The target was dihydrofolate reductase from Eubacteriales.

Target sequence: MNFIVAADLDYGIAKNGDLLARLPKDLQFFKEKTLGNVVIMGRKTLESLPGKKPLPGRTTLILSRSPEYTCENAVVLHSAGEVLTWLKERQIPEEQVFVSGGAEIYRLFMEYCQVGYLTKIYHRFGADRHIENMEQDAHWQETYRSPRQEENGYAYEWITYRRKE

Starting minibinder sequence: QEEEEELEEEIEEALKEYMEVMGYKDEEDFREKNPEEYETAKEYLEEARKNKFSPNKIYIYIFR

The two are predicted to dock like this:
């Protein structure tokens, strides 16, 4: 499967439950990658979306430990094992599956990811949620890096990592 | 009452900031250059008005 994430220079991904920056071209990039595909997210990430509703045009899997939690137009699952079983039973191609946060969900599914889409923001926001630094992880190799992007006073690049193993 | 006036100001500011960031000169320019995006933005702001929530997710909503 893939992970997709925007992170700053400290590998921060969120502060006070919100995105670190408003980057329209990066939001469009996320849409283009995930539209028509499966996204995996935690309950907190789902609840940070407008109206606390799934993004349209995706198959949304929500991982929650709460057996009573439900969400219209999404599939609620309760463990990584249930997510993997759900995908296998439907023969979902791994390239169509995108782990999209938050921090605990990235941590839980990272070992199953072969490709990572990182938006690297050249700023330090003082985030309170982080992902692991894949630039210093020998298991990950950079295979693509976009030209420099600039929006809203921030510079960033789209970087693709592929797992060596 | 005061809360309704504050929300209306937030709604006006959210649209204004969005247009400035995206390079639209004003609402007429926004509507003319990207009518579908404009209608989506207005839909979100009307939902915020009716349901009395802060319009702080306008970017995510538009690019959803």
């Amino acid at each position: 499967m893939n992970f997709i994430v925007a992170a700053d220079l400290d590998y921060g991904i969120a502060k006070n439950g919100d995105l670190l920056a408003r980057l329209p071209k990066d939001l469009q990039f996320f849409k283009e990658k995930t539209l028509g595909n499966v996204v995996i997210m935690g309950r907190k990430t789902l609840e940070s979306l407008p109206g606390k509703k799934p993004l349209p045009g995706r198959t949304t899997l929500i991982l929650s430990r709460s057996p009573e939690y439900t969400c219209e137009n999404a599939v609620v699952l309760h463990s990584a094992g249930e997510v993997l079983t759900w995908l296998k039973e439907r023969q979902i191609p791994e390239e169509q599956v995108f782990v999209s946060g938050g921090a605990e969900i990235y941590r839980l599914f990272m070992e199953y990811c072969q490709v990572g889409y990182l938006t690297k923001i050249y700023h330090r926001f003082g985030a309170d949620r982080h992902i692991e630094n894949m630039e210093q992880d020998a298991h990950w190799q950079e295979t693509y890096r976009s030209p420099r992007q600039e929006e809203n006073g921030y510079a960033y690049e789209w970087i693709t990592y592929r797992r060596k193993e | 009452q005061e809360e309704e006036e504050e929300l209306e100001e937030e709604i006006e500011e959210a649209l204004k900031e969005y247009m400035e960031v995206m390079g639209y000169k004003d609402e007429e320019d926004f509507r003319e250059k990207n009518p579908e995006e404009y209608e989506t933005a207005k839909e979100y702001l009307e939902e915020a008005r009716k349901n009395k929530f802060s319009p702080n997710k306008i970017y995510i909503y538009i690019f959803r």

All structures and binding effects described here were computed, not measured.

Trial 1 made two swaps in the starting binder, F to Y at position 53 and R to L at position 64, and predicted affinity increased. In a binder loop, F53 had made no lasting contact, whereas Y53 lay against the target's P50 and hydrogen-bonded to the backbone of G51. At the binder's C-terminus, R64 had rested on the target's P56. L64 instead settled among L27, F30, K31 and L55, a largely nonpolar patch that plausibly suited leucine, and kept the backbone hydrogen bond to the target's R58. Elsewhere, the binder's N56 gained a hydrogen bond to the target's D18, while its K57 lost one to the S48 backbone. Neither swap could be credited alone, and both were carried forward.

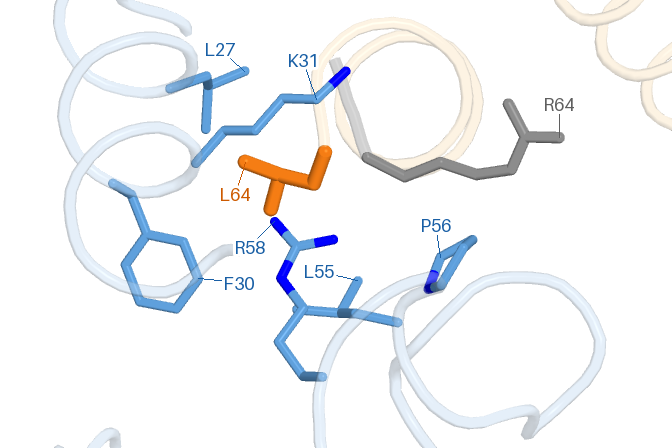
R to L at binder position 64, with the old side chain in gray, the new one in orange, and target residues L27, F30, K31, L55, P56 and R58 in blue. The close-ups each come from a single predicted structure, whose polar contacts are dashed; the discussion ignores those that don't recur across predictions.

Trial 2 swapped I to L at position 60, in the binder's fourth helix. Predicted affinity was lower than for the best design so far. Leucine kept isoleucine's contacts with the target's L19 and P50 and also reached L27, but the binder's N56 lost its hold on the target's D18 and R22. The differently branched side chain may have shifted the helix enough to disturb that neighbor, so I60 stayed.

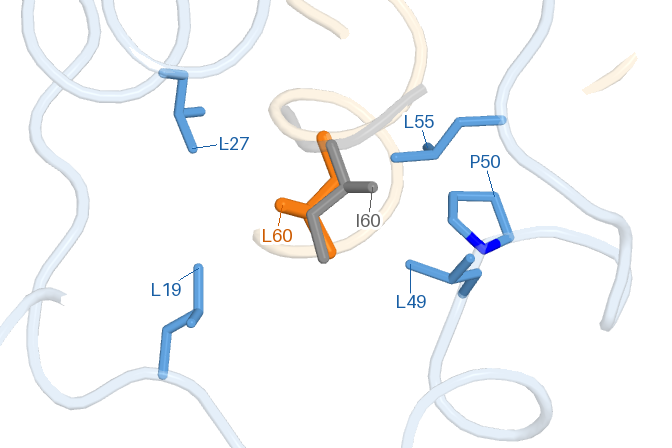
I to L at binder position 60, among target residues L19, L27, L49, P50 and L55.

In trial 3, Y to H at position 59 came with F to M at position 63, and predicted affinity decreased sharply. The two original rings, a turn apart on the fourth helix, had together covered the target's R22, P24 and L27. The variant could not be placed reliably on the target, so there were no new contacts to read. A smaller, more polar histidine and a flexible methionine may have covered that surface poorly, though their effects could not be separated. Both were discarded.

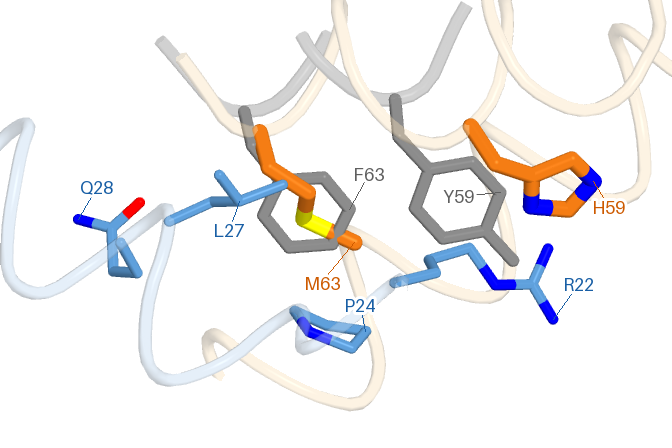
Y to H at binder position 59 and F to M at position 63, near target residues R22, P24, L27 and Q28.

Trial 4 changed P to I at position 55, at the start of the fourth helix, and predicted affinity went up. Proline had only grazed the target's R22, while isoleucine sat properly against it. Arginine has a nonpolar stretch below its charged tip, which a branched hydrocarbon side chain could plausibly cover. Although the binder's Y59 lost contact with the target's P24, this became the best design so far.

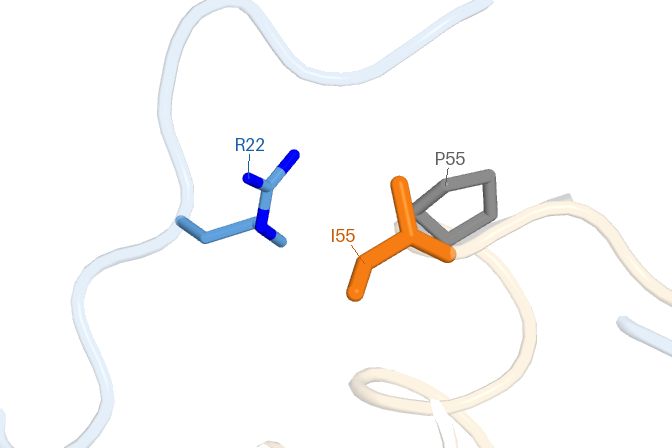
P to I at binder position 55, beside the target's R22.

Trial 5 paired Y to F at position 53 with F to Y at position 63. Predicted affinity was much lower, and the modelled complex was too uncertain to interpret. The first swap removed the hydroxyl from a residue that had hydrogen-bonded to the target's G51. The second added a hydroxyl to a ring lying against the target's nonpolar P24 and L27. Either could have been costly, and neither was kept.

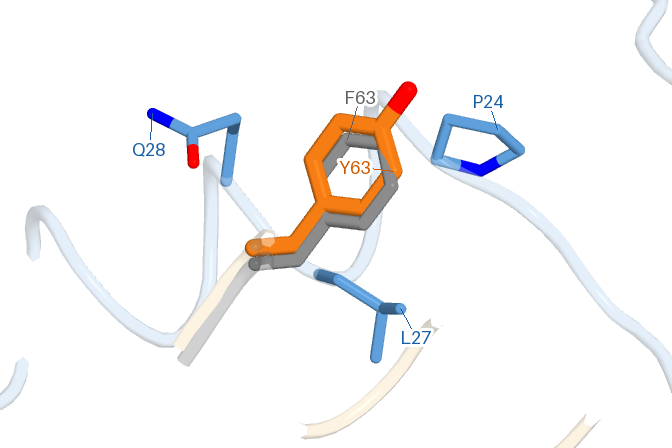
F to Y at binder position 63, near target residues P24, L27 and Q28.

Trial 6 combined V to R at position 21, I to A at position 60 and Y to M at position 61, and predicted affinity fell steeply. On the binder's first helix, V21 had touched the target's P24 and K25; arginine kept P24 and formed a salt bridge with E151. M61 met the target's P50, as tyrosine had. A60, however, only brushed L19 and L27, where isoleucine had sat firmly against L19 and P50, and the binder's N56 again lost the target's D18. A gap at position 60 was a plausible cause, though it was not tested alone. The salt bridge and several new hydrogen bonds did not make up the loss, and all three swaps were dropped.

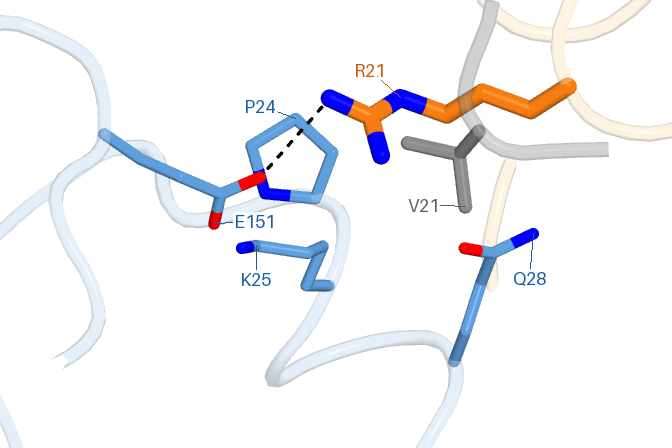
V to R at binder position 21, with target residues P24, K25, Q28 and E151.

Trial 7 swapped I to A at position 55, which lowered predicted affinity. Alanine still touched the target's R22, and the binder's Y59 regained P24, so the contacts alone did not explain the drop. Since isoleucine had now outdone both proline and alanine, the likely reason was that it covered more of R22. I55 remained.

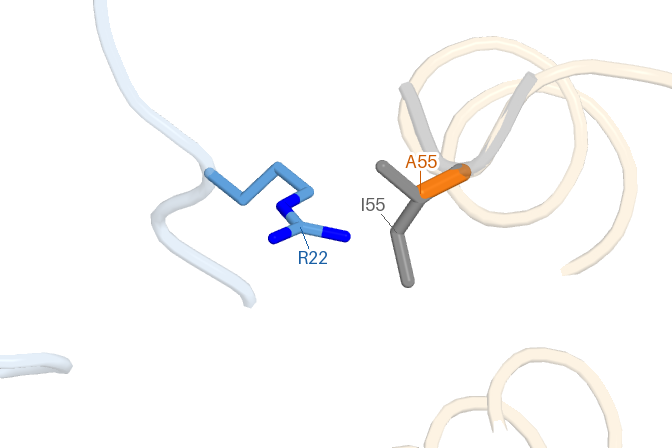
I to A at binder position 55, next to the target's R22.

With Y to F at position 61 in trial 8, predicted affinity was essentially unchanged. Both rings leaned on the target's P50 from the fourth helix, suggesting that the hydroxyl contributed little. A hydrogen bond from the binder's E17 to the target's N152 also disappeared without evident cost. The best design so far kept Y61.

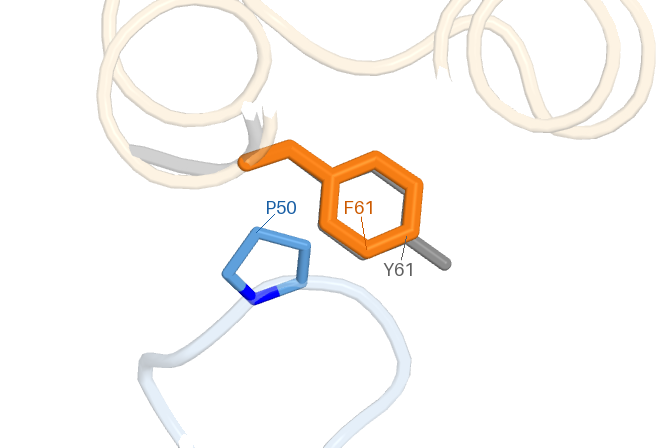
Y to F at binder position 61, beside the target's P50.

Trial 9 changed K to Y at position 57, also on the fourth helix, and predicted affinity decreased greatly. Lysine had touched the target's P50. Tyrosine kept that contact, pressed against S48 and hydrogen-bonded to its backbone, so the contacts gave no reason for the loss. A bulky, rigid ring may have fitted here less comfortably than a slender, flexible chain. The swap was not retained.

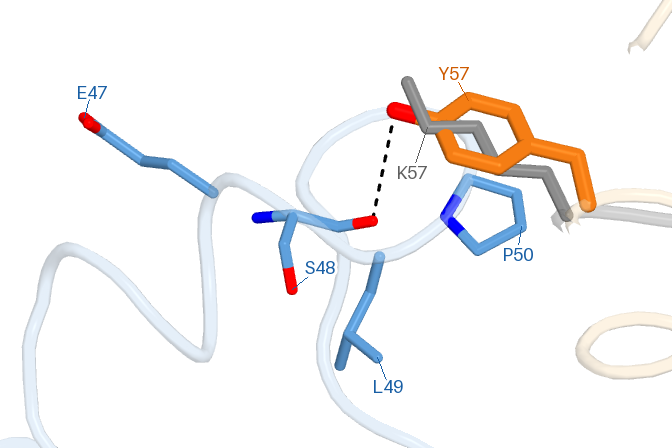
K to Y at binder position 57, with target residues E47, S48, L49 and P50.

Trial 10 joined E to R at position 17 with K to Y at position 57. Predicted affinity was far lower than for the best design so far. On the first helix, R17 stayed against the target's P24 and traded glutamate's hydrogen bond to N152 for a salt bridge with E151. Y57 made the same contacts as in trial 9, while the binder's Y53 lost its hydrogen bond to G51. Y57 alone had already caused a large drop, so this showed only that R17 could not rescue it. Both were left behind.

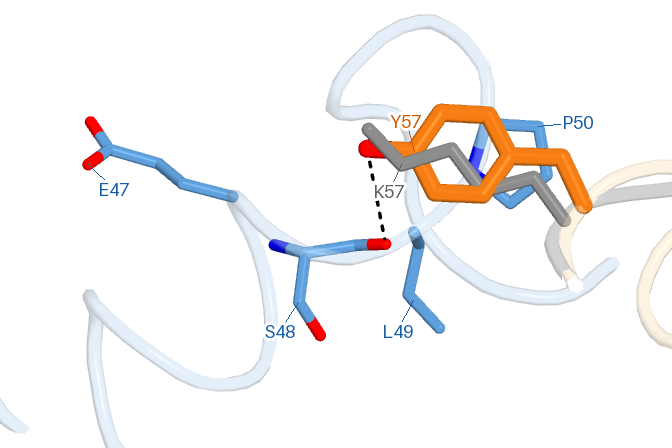
K to Y at binder position 57, near the target's E47, S48, L49 and P50.

In trial 11, F to Y at position 63 was the only swap, and predicted affinity dropped sharply. Phenylalanine had rested on the target's P24 and L27, but with tyrosine no dependable binding arrangement emerged. One added hydroxyl was therefore enough to produce a loss like that of trial 5, probably because it lacked room or a hydrogen-bonding partner on this nonpolar surface. F63 stayed.

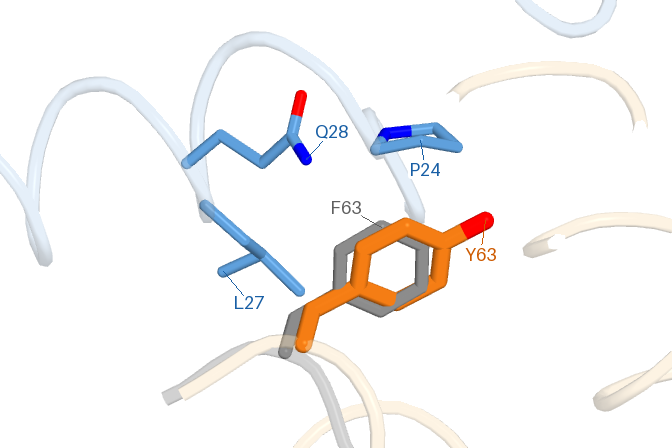
F to Y at binder position 63, beside the target's P24, L27 and Q28.

Trial 12 made three swaps: K to Q at position 57, Y to L at position 61 and L to N at position 64. Predicted affinity was higher. Q57 kept the target's P50 and hydrogen-bonded to the S48 backbone, as Y57 had, but with a slimmer side chain. L61 preserved the contact with P50. N64 gave up leucine's contacts with the target's L27, F30 and K31, stayed against L55, and added a hydrogen bond to R58 alongside the existing backbone one. The two amides may have helped by pairing with nearby polar groups, but no swap was isolated. All three entered the best design so far.

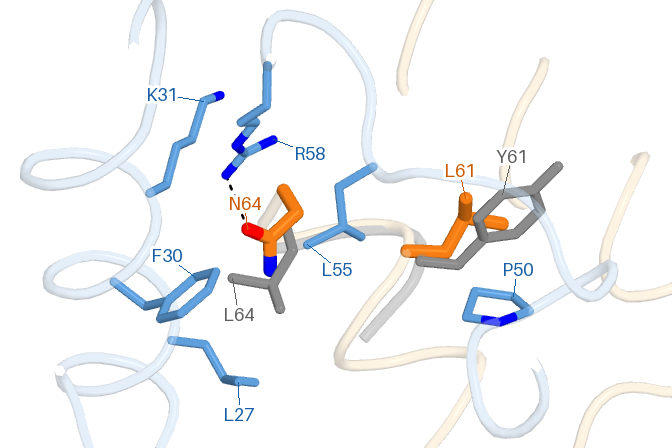
L to N at binder position 64 and Y to L at position 61, with target residues L27, F30, K31, P50, L55 and R58.

Trial 13 swapped Q to S at position 1 and E to D at position 17, and predicted affinity increased. Neither residue at the binder's N-terminus made a lasting contact. The shorter D17 still touched the target's P24 but lacked glutamate's hydrogen bond to N152. Meanwhile, the binder's V21 picked up the target's Q28, and its Y59 lost P24. These small shifts did not clearly account for the gain. Both swaps were carried forward.

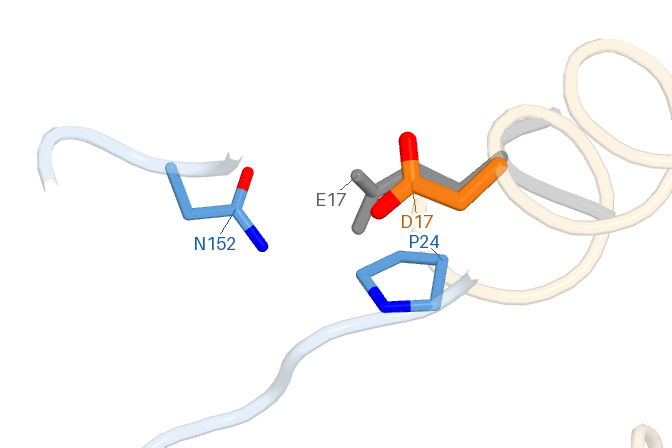
E to D at binder position 17, near target residues P24 and N152.

For trial 14, Y to K at position 59 was combined with I to F at position 60. Predicted affinity was much lower. Tyrosine had lain across the target's R22 and L27, whereas lysine only skimmed them and N152, and brought a positive charge close to R22. F60 touched the target's L19 and L27 but lost isoleucine's contact with P50, and the binder's N56 no longer rested against D18. Losing the ring at 59 or adding bulk at 60 could each have hurt, and neither swap was kept.

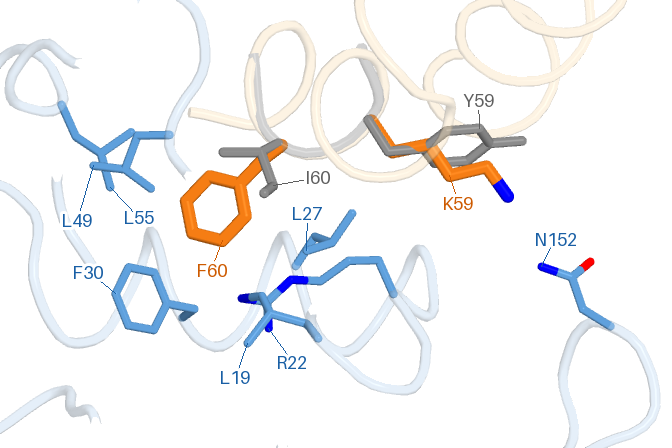
Y to K at binder position 59 and I to F at position 60, with target residues L19, R22, L27, F30, L49, L55 and N152.

Trial 15 changed E to A at position 4 and K to M at position 42, leaving predicted affinity about the same. These positions, on the binder's first and third helices, had no consistent contact with the target before or after, which probably explained why removing their charges mattered little. The swaps were not adopted.

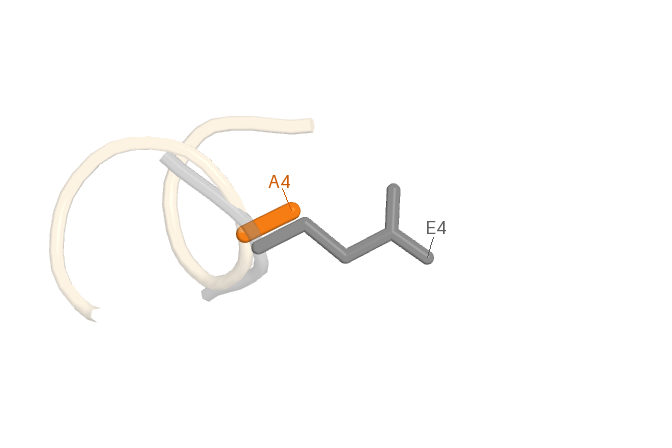
E to A at binder position 4, with no target residue close enough to be drawn.

Trial 16 brought together E to Q at position 13, E to R at position 32 and S to T at position 54. Predicted affinity hardly moved. The sites lay on the first helix, the second helix and the loop before the fourth, and neither the old nor the new residues engaged the target steadily. The best design so far was left as it was.

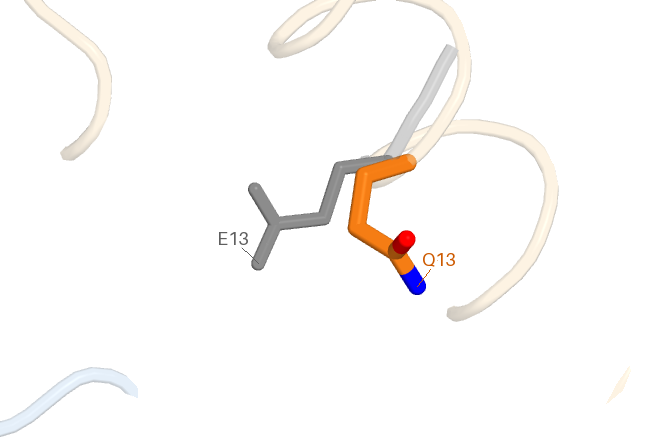
E to Q at binder position 13, with no target residue near enough to be shown.

The best design overall came from trial 13, with a confidently modelled interface and much higher predicted affinity than the start. It carried S1, D17, Y53, I55, Q57, L61 and N64 as its changes.

Final sequence: SEEEEELEEEIEEALKDYMEVMGYKDEEDFREKNPEEYETAKEYLEEARKNKYSINQIYILIFN

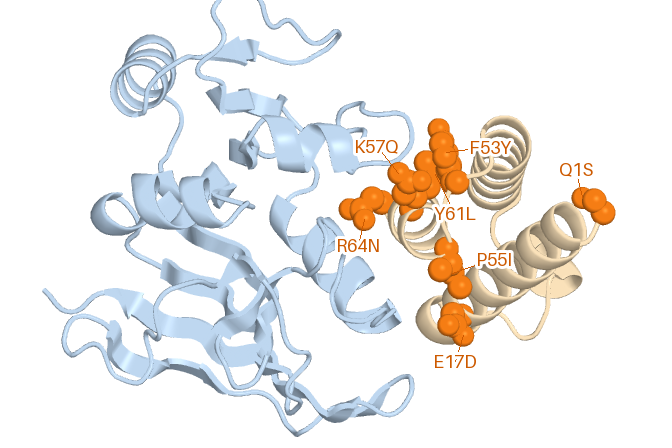
The whole final complex, with the target in pale blue, the binder in pale orange and the side chains that differ from the start as orange spheres.

For this target, the predictions favored an interface built on the binder's fourth helix and its flanking loops. The clearest preferences, each tested singly, were for isoleucine at 55 against the target's R22, isoleucine at 60 against L19 and P50, and phenylalanine at 63 against P24 and L27. Y59 also appeared worth keeping over R22 and L27, though it was only replaced alongside other swaps. Position 61 accepted tyrosine, phenylalanine or leucine against P50.

Around that core, the favored design placed hydrogen-bonding side chains: Y53 at the target's G51 backbone, N56 at D18 and R22, Q57 at the S48 backbone and N64 at R58. On the first helix, the binder's small D17 and V21 lay against the target's P24. Individual contributions in this outer group remained unresolved.

The predictions argued most strongly against tyrosine at 57 or 63, and also against alanine at 55 and leucine at 60. They gave no advantage to the variants that reached for the target's E151 with an arginine, or to the charge changes away from the interface. Side-chain fit appeared to matter more than simply adding contacts.